Designing a minibinder against a DUF3060 domain-containing protein

The starting design is a 68-residue minibinder that lays its second and third helices across the strands and adjoining loops of its target, a DUF3060 domain-containing protein from Mycobacteriaceae. All structures and binding effects here are computed, not measured.

Target sequence: MKWSALAGVLLGLGAGSLGAAASVHAVPGDIHIYGVHETHVLDCNGGTLFINGVNLTIHAMGTCYAVTTQGSQNTVIADTILNDVTVYGYDTTVYYHNGDPLLFDRGRELGMTNRLQRVPA

Starting binder sequence: QRKRLSKEETKAELIKRGVIEEDDEDFDFDRPDLSEEYLEDWLDGFAYVIENGSVEDLKAMAAFFRVP

Predicted starting complex, target first:
């Protein structure tokens, strides 16, 4: 039995934040998350996930078209990523269980350490 | 929701808070060669963390823009 969290995200105006900071609400298409020291569970619902902050942990359910991260010390654990993963930052991890996206580690090009890889479910 | 800061305004705030120094030659917003769109997204992130984060959080963000 799988619990679906999809319904709770739509009414997350200010209430979707689990930390001290406000977060961007999930909207069909693109999803923008700003935060510091927060954990979010969301459904990409076919859109692109943009993460911008410090020490965010994002559990991205469903299918993401793409994942783009900015900031540092962020972690994204996605179910499926279709098109690409782009990381602008360091000490950032993007794990995904399914998909064959293009991987762009812009932090590594600047000598920084990130982890972008497919991992077992 | 938050006021967007220019590159110059952001740098001034980072100096004010002791995140970077006024004469810090290792720091440069242009070093990563980001498109204007991505740099604007980064500046939005800085504005968020300036309002909601610590100096340590800002230092973690600023590191992306330091020359090795």
């Amino acid at each position: 039995m799988k619990w679906s969290a999809l319904a709770g995200v739509l009414l997350g105006l200010g209430a979707g934040s689990l930390g001290a900071a406000a977060s961007v609400h999930a909207v069909p298409g693109d999803i923008h998350i700003y935060g510091v020291h927060e954990t979010h569970v969301l459904d990409c619902n076919g859109g692109t996930l943009f993460i911008n902050g410090v020490n965010l942990t994002i559990h991205a359910m469903g299918t993401c078209y793409a994942v783009t991260t900015q900031g540092s010390q962020n972690t994204v654990i996605a179910d499926t990523i279709l098109n690409d993963v782009t990381v602008y930052g360091y000490d950032t991890t993007v794990y995904y269980h399914n998909g064959d996206p293009l991987l762009f580690d812009r932090g590594r090009e600047l000598g920084m350490t990130n982890r972008l890889q497919r991992v077992p479910a | 929701q938050r006021k967007r800061l220019s590159k110059e305004e952001t740098k001034a705030e980072l100096i004010k808070r002791g995140v970077i120094e006024e004469d810090d030659e290792d720091f440069d917003f242009d070093r990563p060669d980001l498109s204007e769109e991505y740099l604007e997204d980064w500046l939005d992130g800085f504005a968020y963390v300036i309002e909601n984060g610590s100096v340590e959080d800002l230092k973690a963000m600023a590191a992306f823009f330091r020359v090795p």

From the binder's second helix, Tyr38 and Trp42 rest against target Tyr88, while Asp44, Tyr48 and Val49 cover target Tyr34 through Val36. From the third, Asp57 hydrogen-bonds to target His37, Met61 meets target Val54, and Ala63 and Phe64 lie along target Tyr88 through Tyr90. Each candidate is compared with the template, the best design so far, and all mutations are in the binder.

Had the binder carried methionine in place of Arg31 and asparagine in place of Tyr48, would it hold the target more firmly? Prediction: no, about as firmly as before, so the template stays. Loop position 31 still touches target Leu110. The smaller Asn48 keeps target Tyr34 but loses Gly35, which suggests that a ring is not essential at position 48.

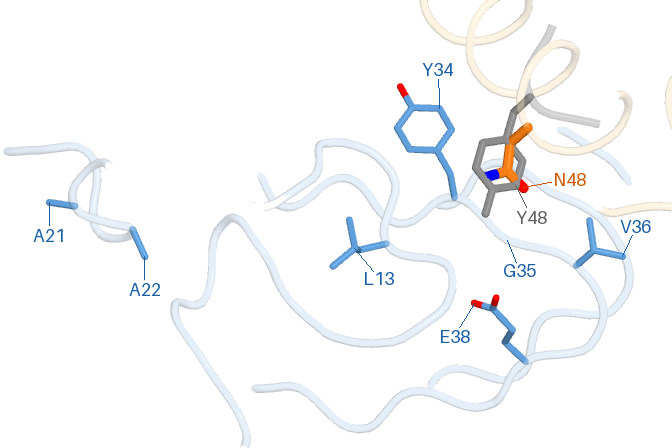
Asparagine in place of Tyr48 near target Tyr34 and Gly35, with the old side chain gray, the new one orange and target residues blue. These views use one predicted model apiece and draw its polar contacts as dashes; a bond that most other predictions lack is treated as absent in the text.

Should proline in place of Leu34 go into an affinity-maturation round? Prediction: optional; binding seems unaffected, and the mutation is not kept. This loop position gives up its contact with target Tyr88, which apparently contributes little.

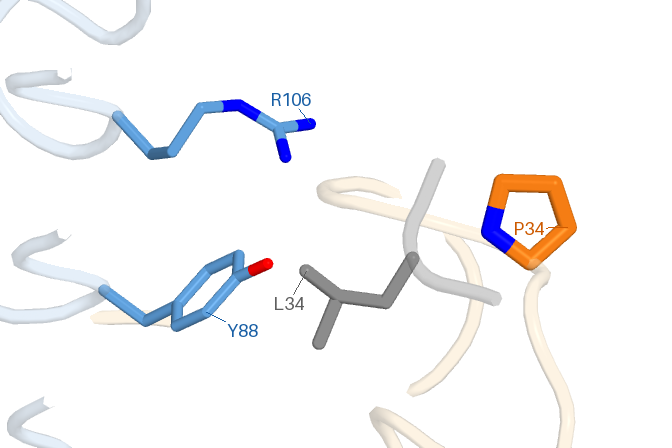
Proline in place of Leu34, with target Tyr88 and Arg106.

With phenylalanine in place of Tyr48 and leucine in place of Val49, does the binder hold on as well as before? Prediction: no, far less well. Both second-helix positions keep their partners, and Phe48 also reaches target Val36, while binder Asp57 shifts from target Val54 to Val36. These modest changes do not explain so large a drop, and neither mutation can be singled out.

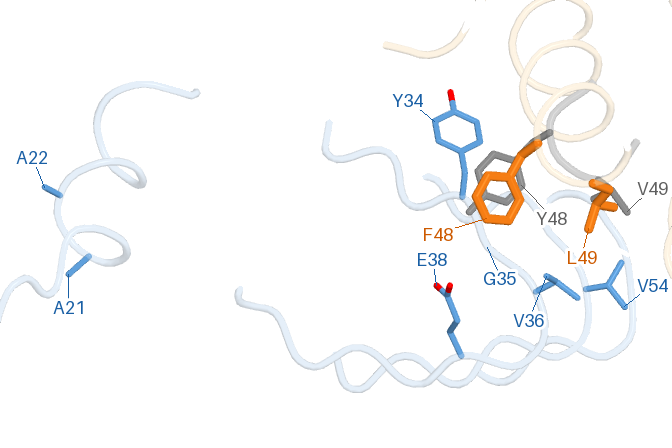
Phenylalanine in place of Tyr48 and leucine in place of Val49, with target Tyr34, Val36 and Val54.

Is binding gained or reduced with phenylalanine in place of Asp57 and leucine in place of Phe64? Prediction: greatly reduced, and the binder cannot be placed reliably. In the template, Asp57 bonds to target His37, and Phe64 nestles among target Tyr88, Gly89, Leu110 and Met112. Losing either the polar group or the broad ring could unseat the third helix.

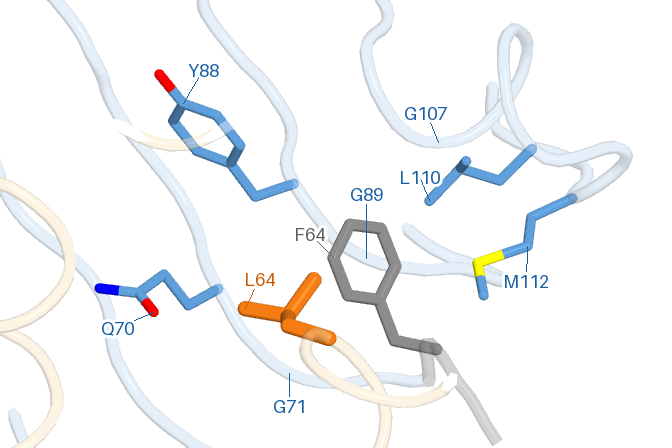
Leucine in place of Phe64, with target Tyr88, Gly89, Leu110 and Met112.

Would tyrosine in place of Leu34 and phenylalanine in place of Val49 give a firmer grip? Prediction: no, a much weaker one, with no trustworthy model of the complex. The original residues touch target Tyr88 and Val36, respectively. Both replacements are bulkier, so crowding is a possible cause at either site.

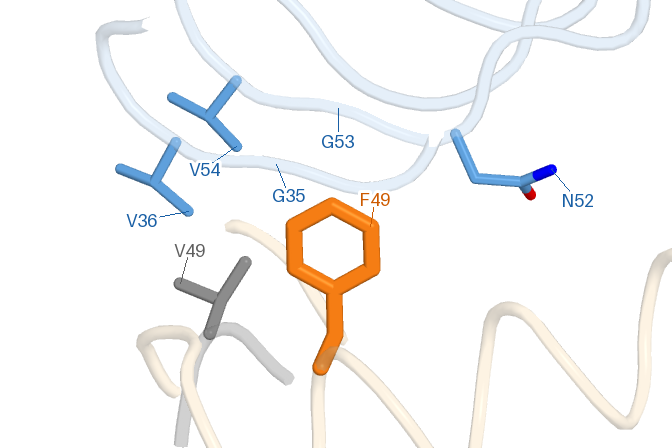
Phenylalanine in place of Val49, with target Gly35, Val36 and Val54.

Do serine in place of Asp41 and leucine in place of Asp57 belong in a maturation round? Prediction: no; they seem to undermine binding severely, leaving the binder's position uncertain. The template's Asp41 and target Asn52 share a hydrogen bond involving the backbone, and its Asp57 bonds to target His37. The pair may therefore disturb polar attachments on both helices.

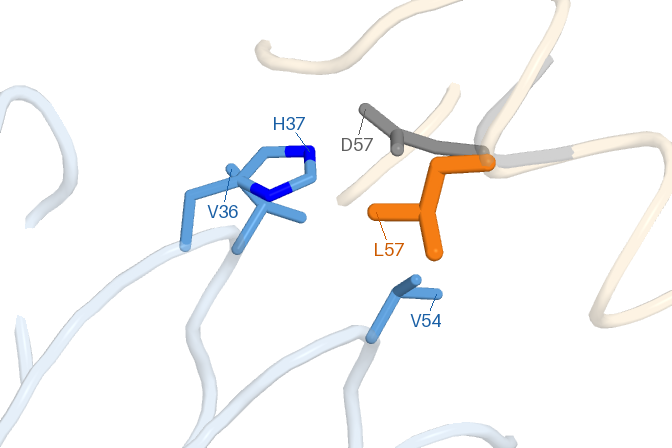
Leucine in place of Asp57, overlaid on the template's pose, with target Val36, His37 and Val54.

Does a candidate with isoleucine in place of Asp57 keep its hold? Prediction: no, it holds far less well, and no dependable binding arrangement emerges. Here position 57 changes alone. Isoleucine's side chain cannot hydrogen-bond to target His37, a likely explanation that also fits the candidates carrying phenylalanine or leucine there.

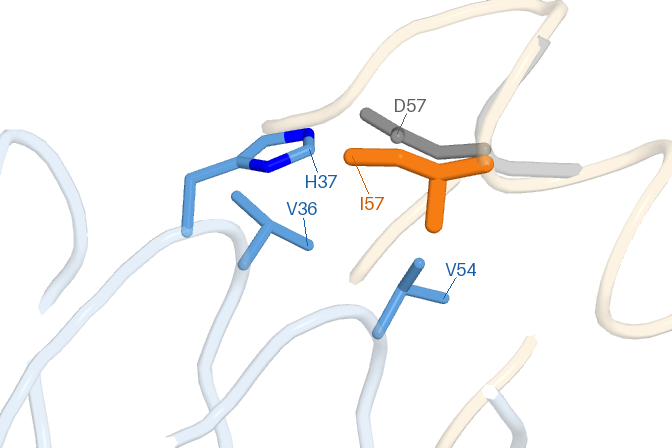
Isoleucine in place of Asp57, overlaid on the template's pose, with target Val36, His37 and Val54.

Does binding rise or fall with leucine in place of Ala63? Prediction: it rises, and this candidate becomes the template. Both residues touch target Tyr90 from the third helix, but leucine's longer nonpolar side chain probably covers the ring better than a lone methyl group does. The modelled gain comes despite a lost backbone hydrogen bond between binder Trp42 and target Gln70.

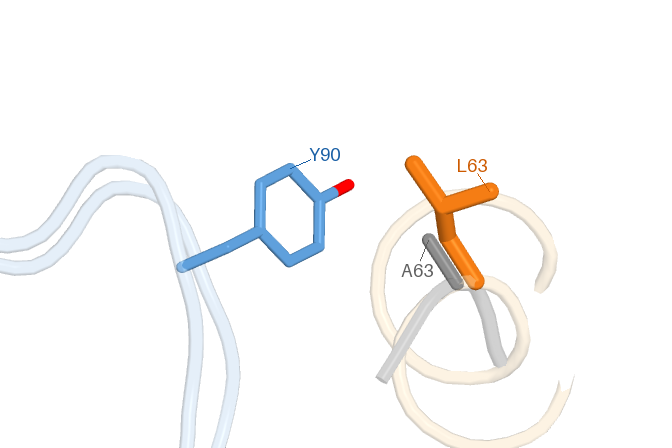
Leucine in place of Ala63, with target Tyr90.

Would this template bind more firmly with isoleucine in place of Tyr48? Prediction: no, far less firmly. In this template, Tyr48 lies against target Tyr34, Gly35 and Val36 and hydrogen-bonds to target Glu38. Isoleucine loses both the valine contact and the bond. Since asparagine is tolerated in an earlier pair, a polar tip may matter more here than nonpolar bulk.

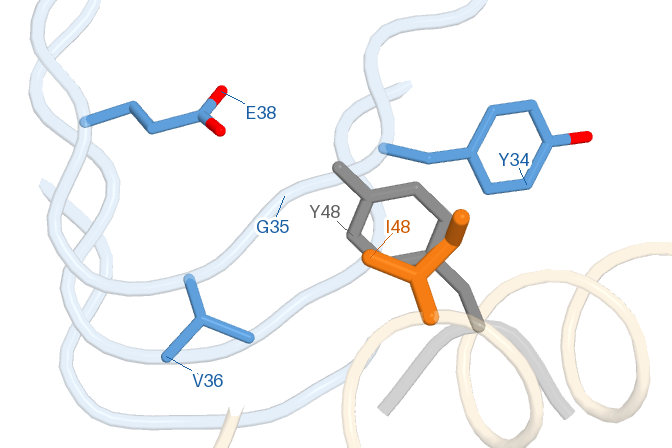
Isoleucine in place of Tyr48, with target Tyr34, Gly35, Val36 and Glu38.

Should glycine in place of Asp33 and phenylalanine in place of Met61 go forward? Prediction: yes; they seem to boost binding, and both join Leu63 in the template. Loop position 33 loses only a glancing contact with target Arg106. Where methionine meets just target Val54, Phe61 also spreads over target Asn52, Gly53 and Gly71, and glycines leave backbone exposed for a flat ring to lie on. Binder Tyr38 gains a contact with target Phe50, and binder Asp41 a hydrogen bond to target His32, although binder Glu37 nears the similarly negative target Asp30. The ring is a plausible contributor, but neither mutation is tested alone.

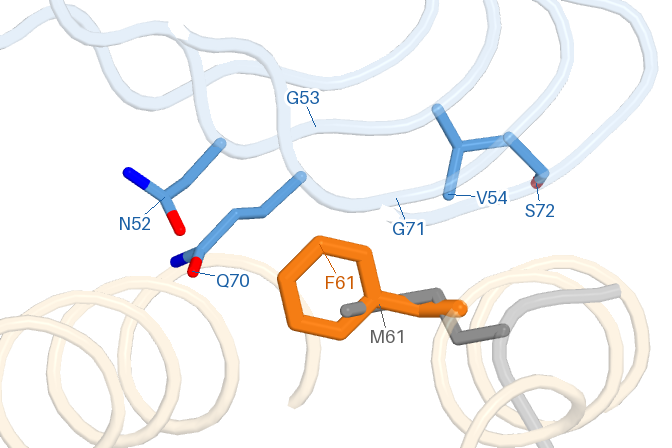
Phenylalanine in place of Met61, with target Asn52, Gly53, Val54 and Gly71.

Is the hold as good with tyrosine in place of Trp42 and phenylalanine in place of Asp44? Prediction: no, it is weaker. The tryptophan presses against target Gln70 and Tyr88. Tyrosine adds hydrogen bonds to the backbone of target Gly71 and Tyr88, but no longer packs against the latter. Phe44, like the aspartate, touches target Tyr34, while binder Asp41 loses its bond to target His32.

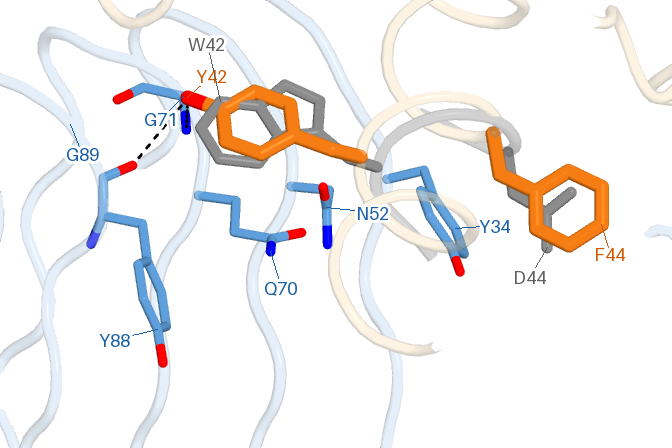
Tyrosine in place of Trp42 and phenylalanine in place of Asp44, with target Tyr34, Gln70 and Tyr88.

Is binding gained or reduced with only tyrosine in place of Trp42? Prediction: reduced. The same bonds to the backbone of target Gly71 and Tyr88 appear, and packing against that tyrosine again disappears. The new bonds apparently cannot compensate for losing tryptophan's larger ring surface.

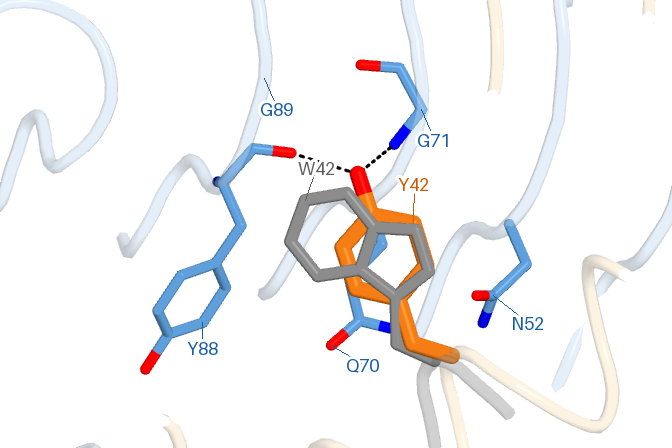
Tyrosine in place of Trp42, with target Gln70, Gly71 and Tyr88.

Had the second helix carried isoleucine in place of Tyr38 and histidine in place of Trp42, would its grip be firmer? Prediction: no, looser. Ile38 keeps target Tyr88 but loses target Phe50 and a backbone hydrogen bond with target Gln70. His42 retains tryptophan's partners with a smaller, more polar ring. Reduced aromatic surface at either position could be responsible.

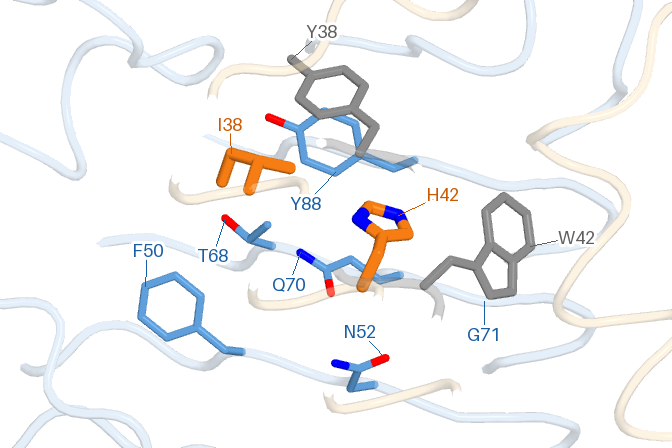
Isoleucine in place of Tyr38 and histidine in place of Trp42, with target Phe50, Gln70 and Tyr88.

Are arginine in place of Gln1 and glutamate in place of Asp41 worth taking into maturation? Prediction: no; they seem to weaken binding. Position 1 makes no lasting contact either way. The template's Asp41 hydrogen-bonds to target His32, Tyr34 and Asn52, whereas glutamate loses the asparagine bond and the packing against the tyrosine. Its extra length may fit poorly, though the pair leaves that unproven.

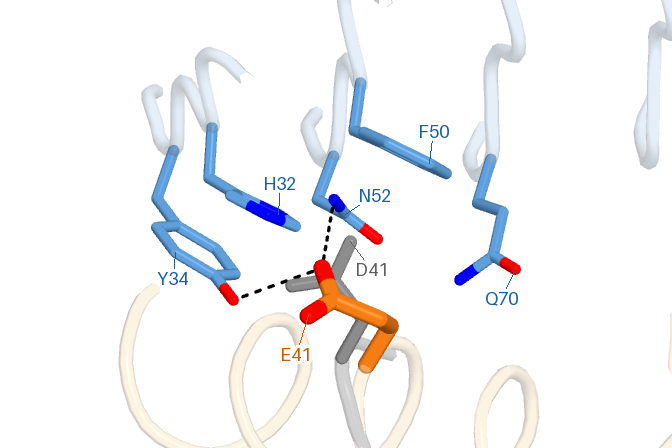
Glutamate in place of Asp41, with target His32, Tyr34 and Asn52.

With glutamine in place of Leu63 and methionine in place of Phe64, does the binder still hold on as well? Prediction: no, less well. Gln63 stays against target Tyr90 but is more polar. Met64 keeps target Tyr88 and Gly89 and adds Gln70, while letting go of target Leu110 and Met112. Either mutation may thin the third helix's nonpolar contact.

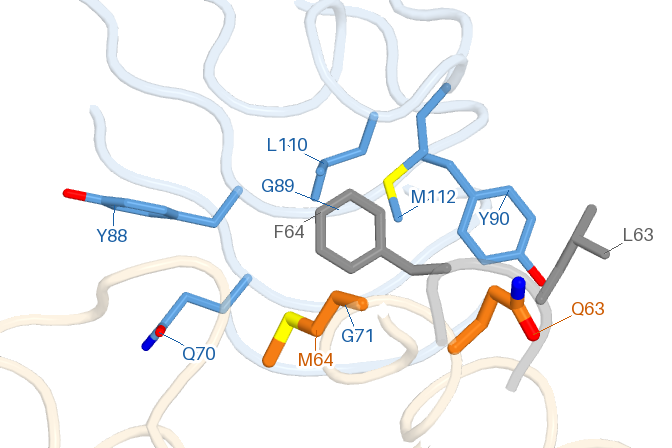
Glutamine in place of Leu63 and methionine in place of Phe64, with target Tyr88, Tyr90, Leu110 and Met112.

Does binding grow or shrink with alanine in place of Leu63? Prediction: it shrinks sharply. The restored alanine still touches target Tyr90, and binder Asp41 rearranges its contacts with target Tyr34 and Asn52. This reversal supports the idea that covering the ring matters more than merely touching it.

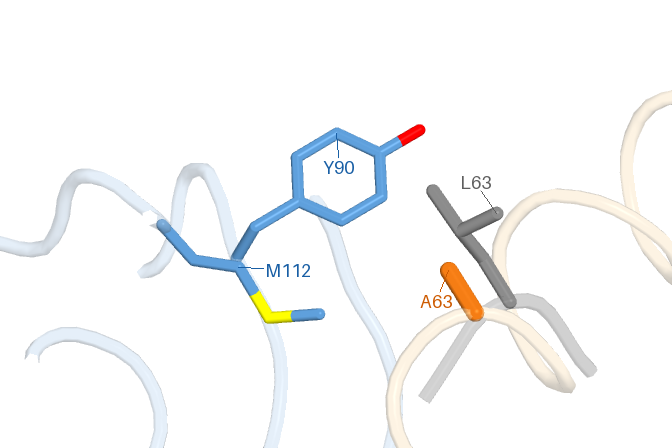
Alanine in place of Leu63, with target Tyr90 and Met112.

Would valine in place of Leu63 make the hold firmer? Prediction: no, less firm. Valine loses target Tyr90 and only grazes target Met112. It is nonpolar like leucine, but shorter and branched nearer the backbone, so reach and shape seem to count.

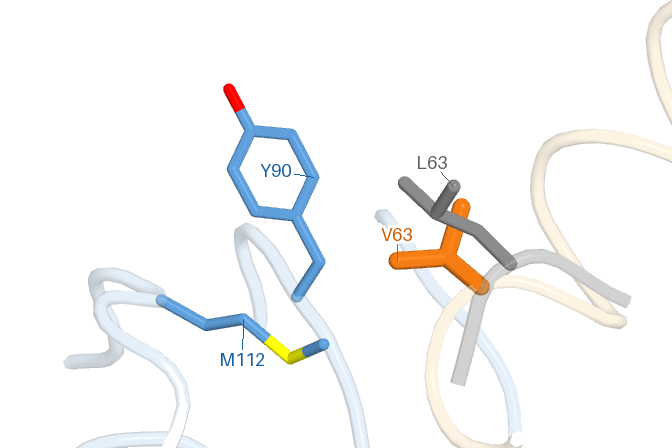
Valine in place of Leu63, with target Tyr90 and Met112.

Should proline in place of Gly45 enter a maturation round? Prediction: no; it seems to undermine binding badly. Glycine just brushes target Tyr34 and Asn52. Proline presses against both, but binder Tyr38 loses target Phe50 and its backbone bond with target Gln70. Proline lacks the amide hydrogen that a helix relies on, and may distort the second helix.

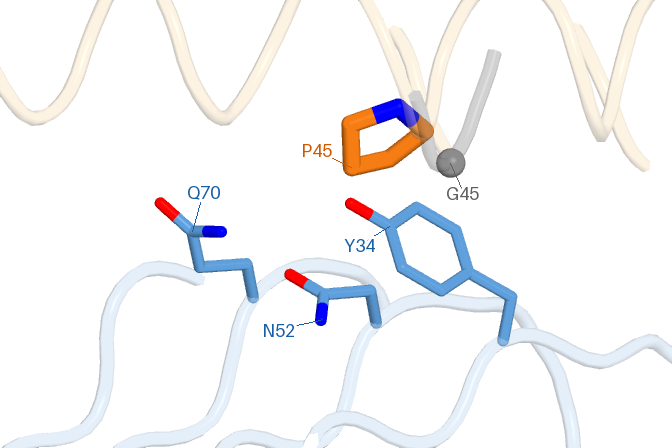
Proline in place of Gly45, with target Tyr34, Asn52 and Gln70.

The best design overall carries glycine in place of Asp33, phenylalanine in place of Met61 and leucine in place of Ala63. It is predicted to bind far better than the starting design, and its interface is modelled with confidence.

Final binder sequence: QRKRLSKEETKAELIKRGVIEEDDEDFDFDRPGLSEEYLEDWLDGFAYVIENGSVEDLKAFALFFRVP

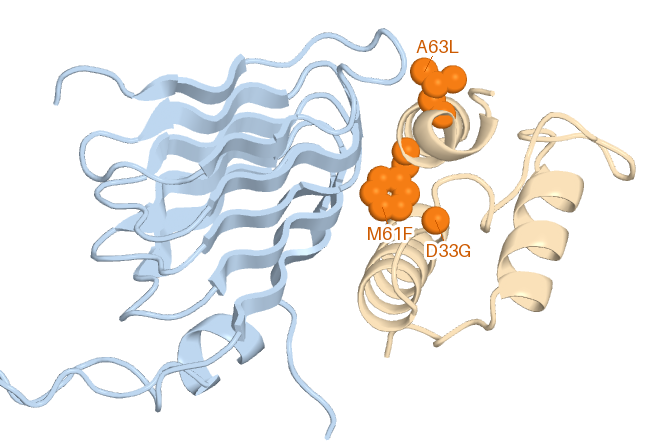
The whole final complex, with the target pale blue, the binder pale orange and the side chains that differ from the start as orange spheres.

On the binder's third helix, the predictions favor aspartate at 57 to bond with target His37 and leucine at 63 to cover target Tyr90. They also favor phenylalanine at 61, over target Gly53 and Gly71, and at 64, between target Tyr88, Leu110 and Met112, though the evidence for both rings comes from paired mutations.

On the second helix, they favor tryptophan at 42 against target Gln70 and Tyr88, and a polar-tipped residue such as tyrosine at 48. Paired mutations point more tentatively to tyrosine at 38 for target Phe50 and Tyr88, a short aspartate at 41 for target His32, Tyr34 and Asn52, and a compact valine at 49 for target Val36. The binder's loop positions 31 and 34 look more forgiving.

The predictions argue against nonpolar residues at binder position 57, isoleucine at 48, smaller rings at 42, shorter side chains at 63 and proline at 45. Overall, they favor broad aromatic and nonpolar packing across the target's strands, with the binder's key polar contacts left intact.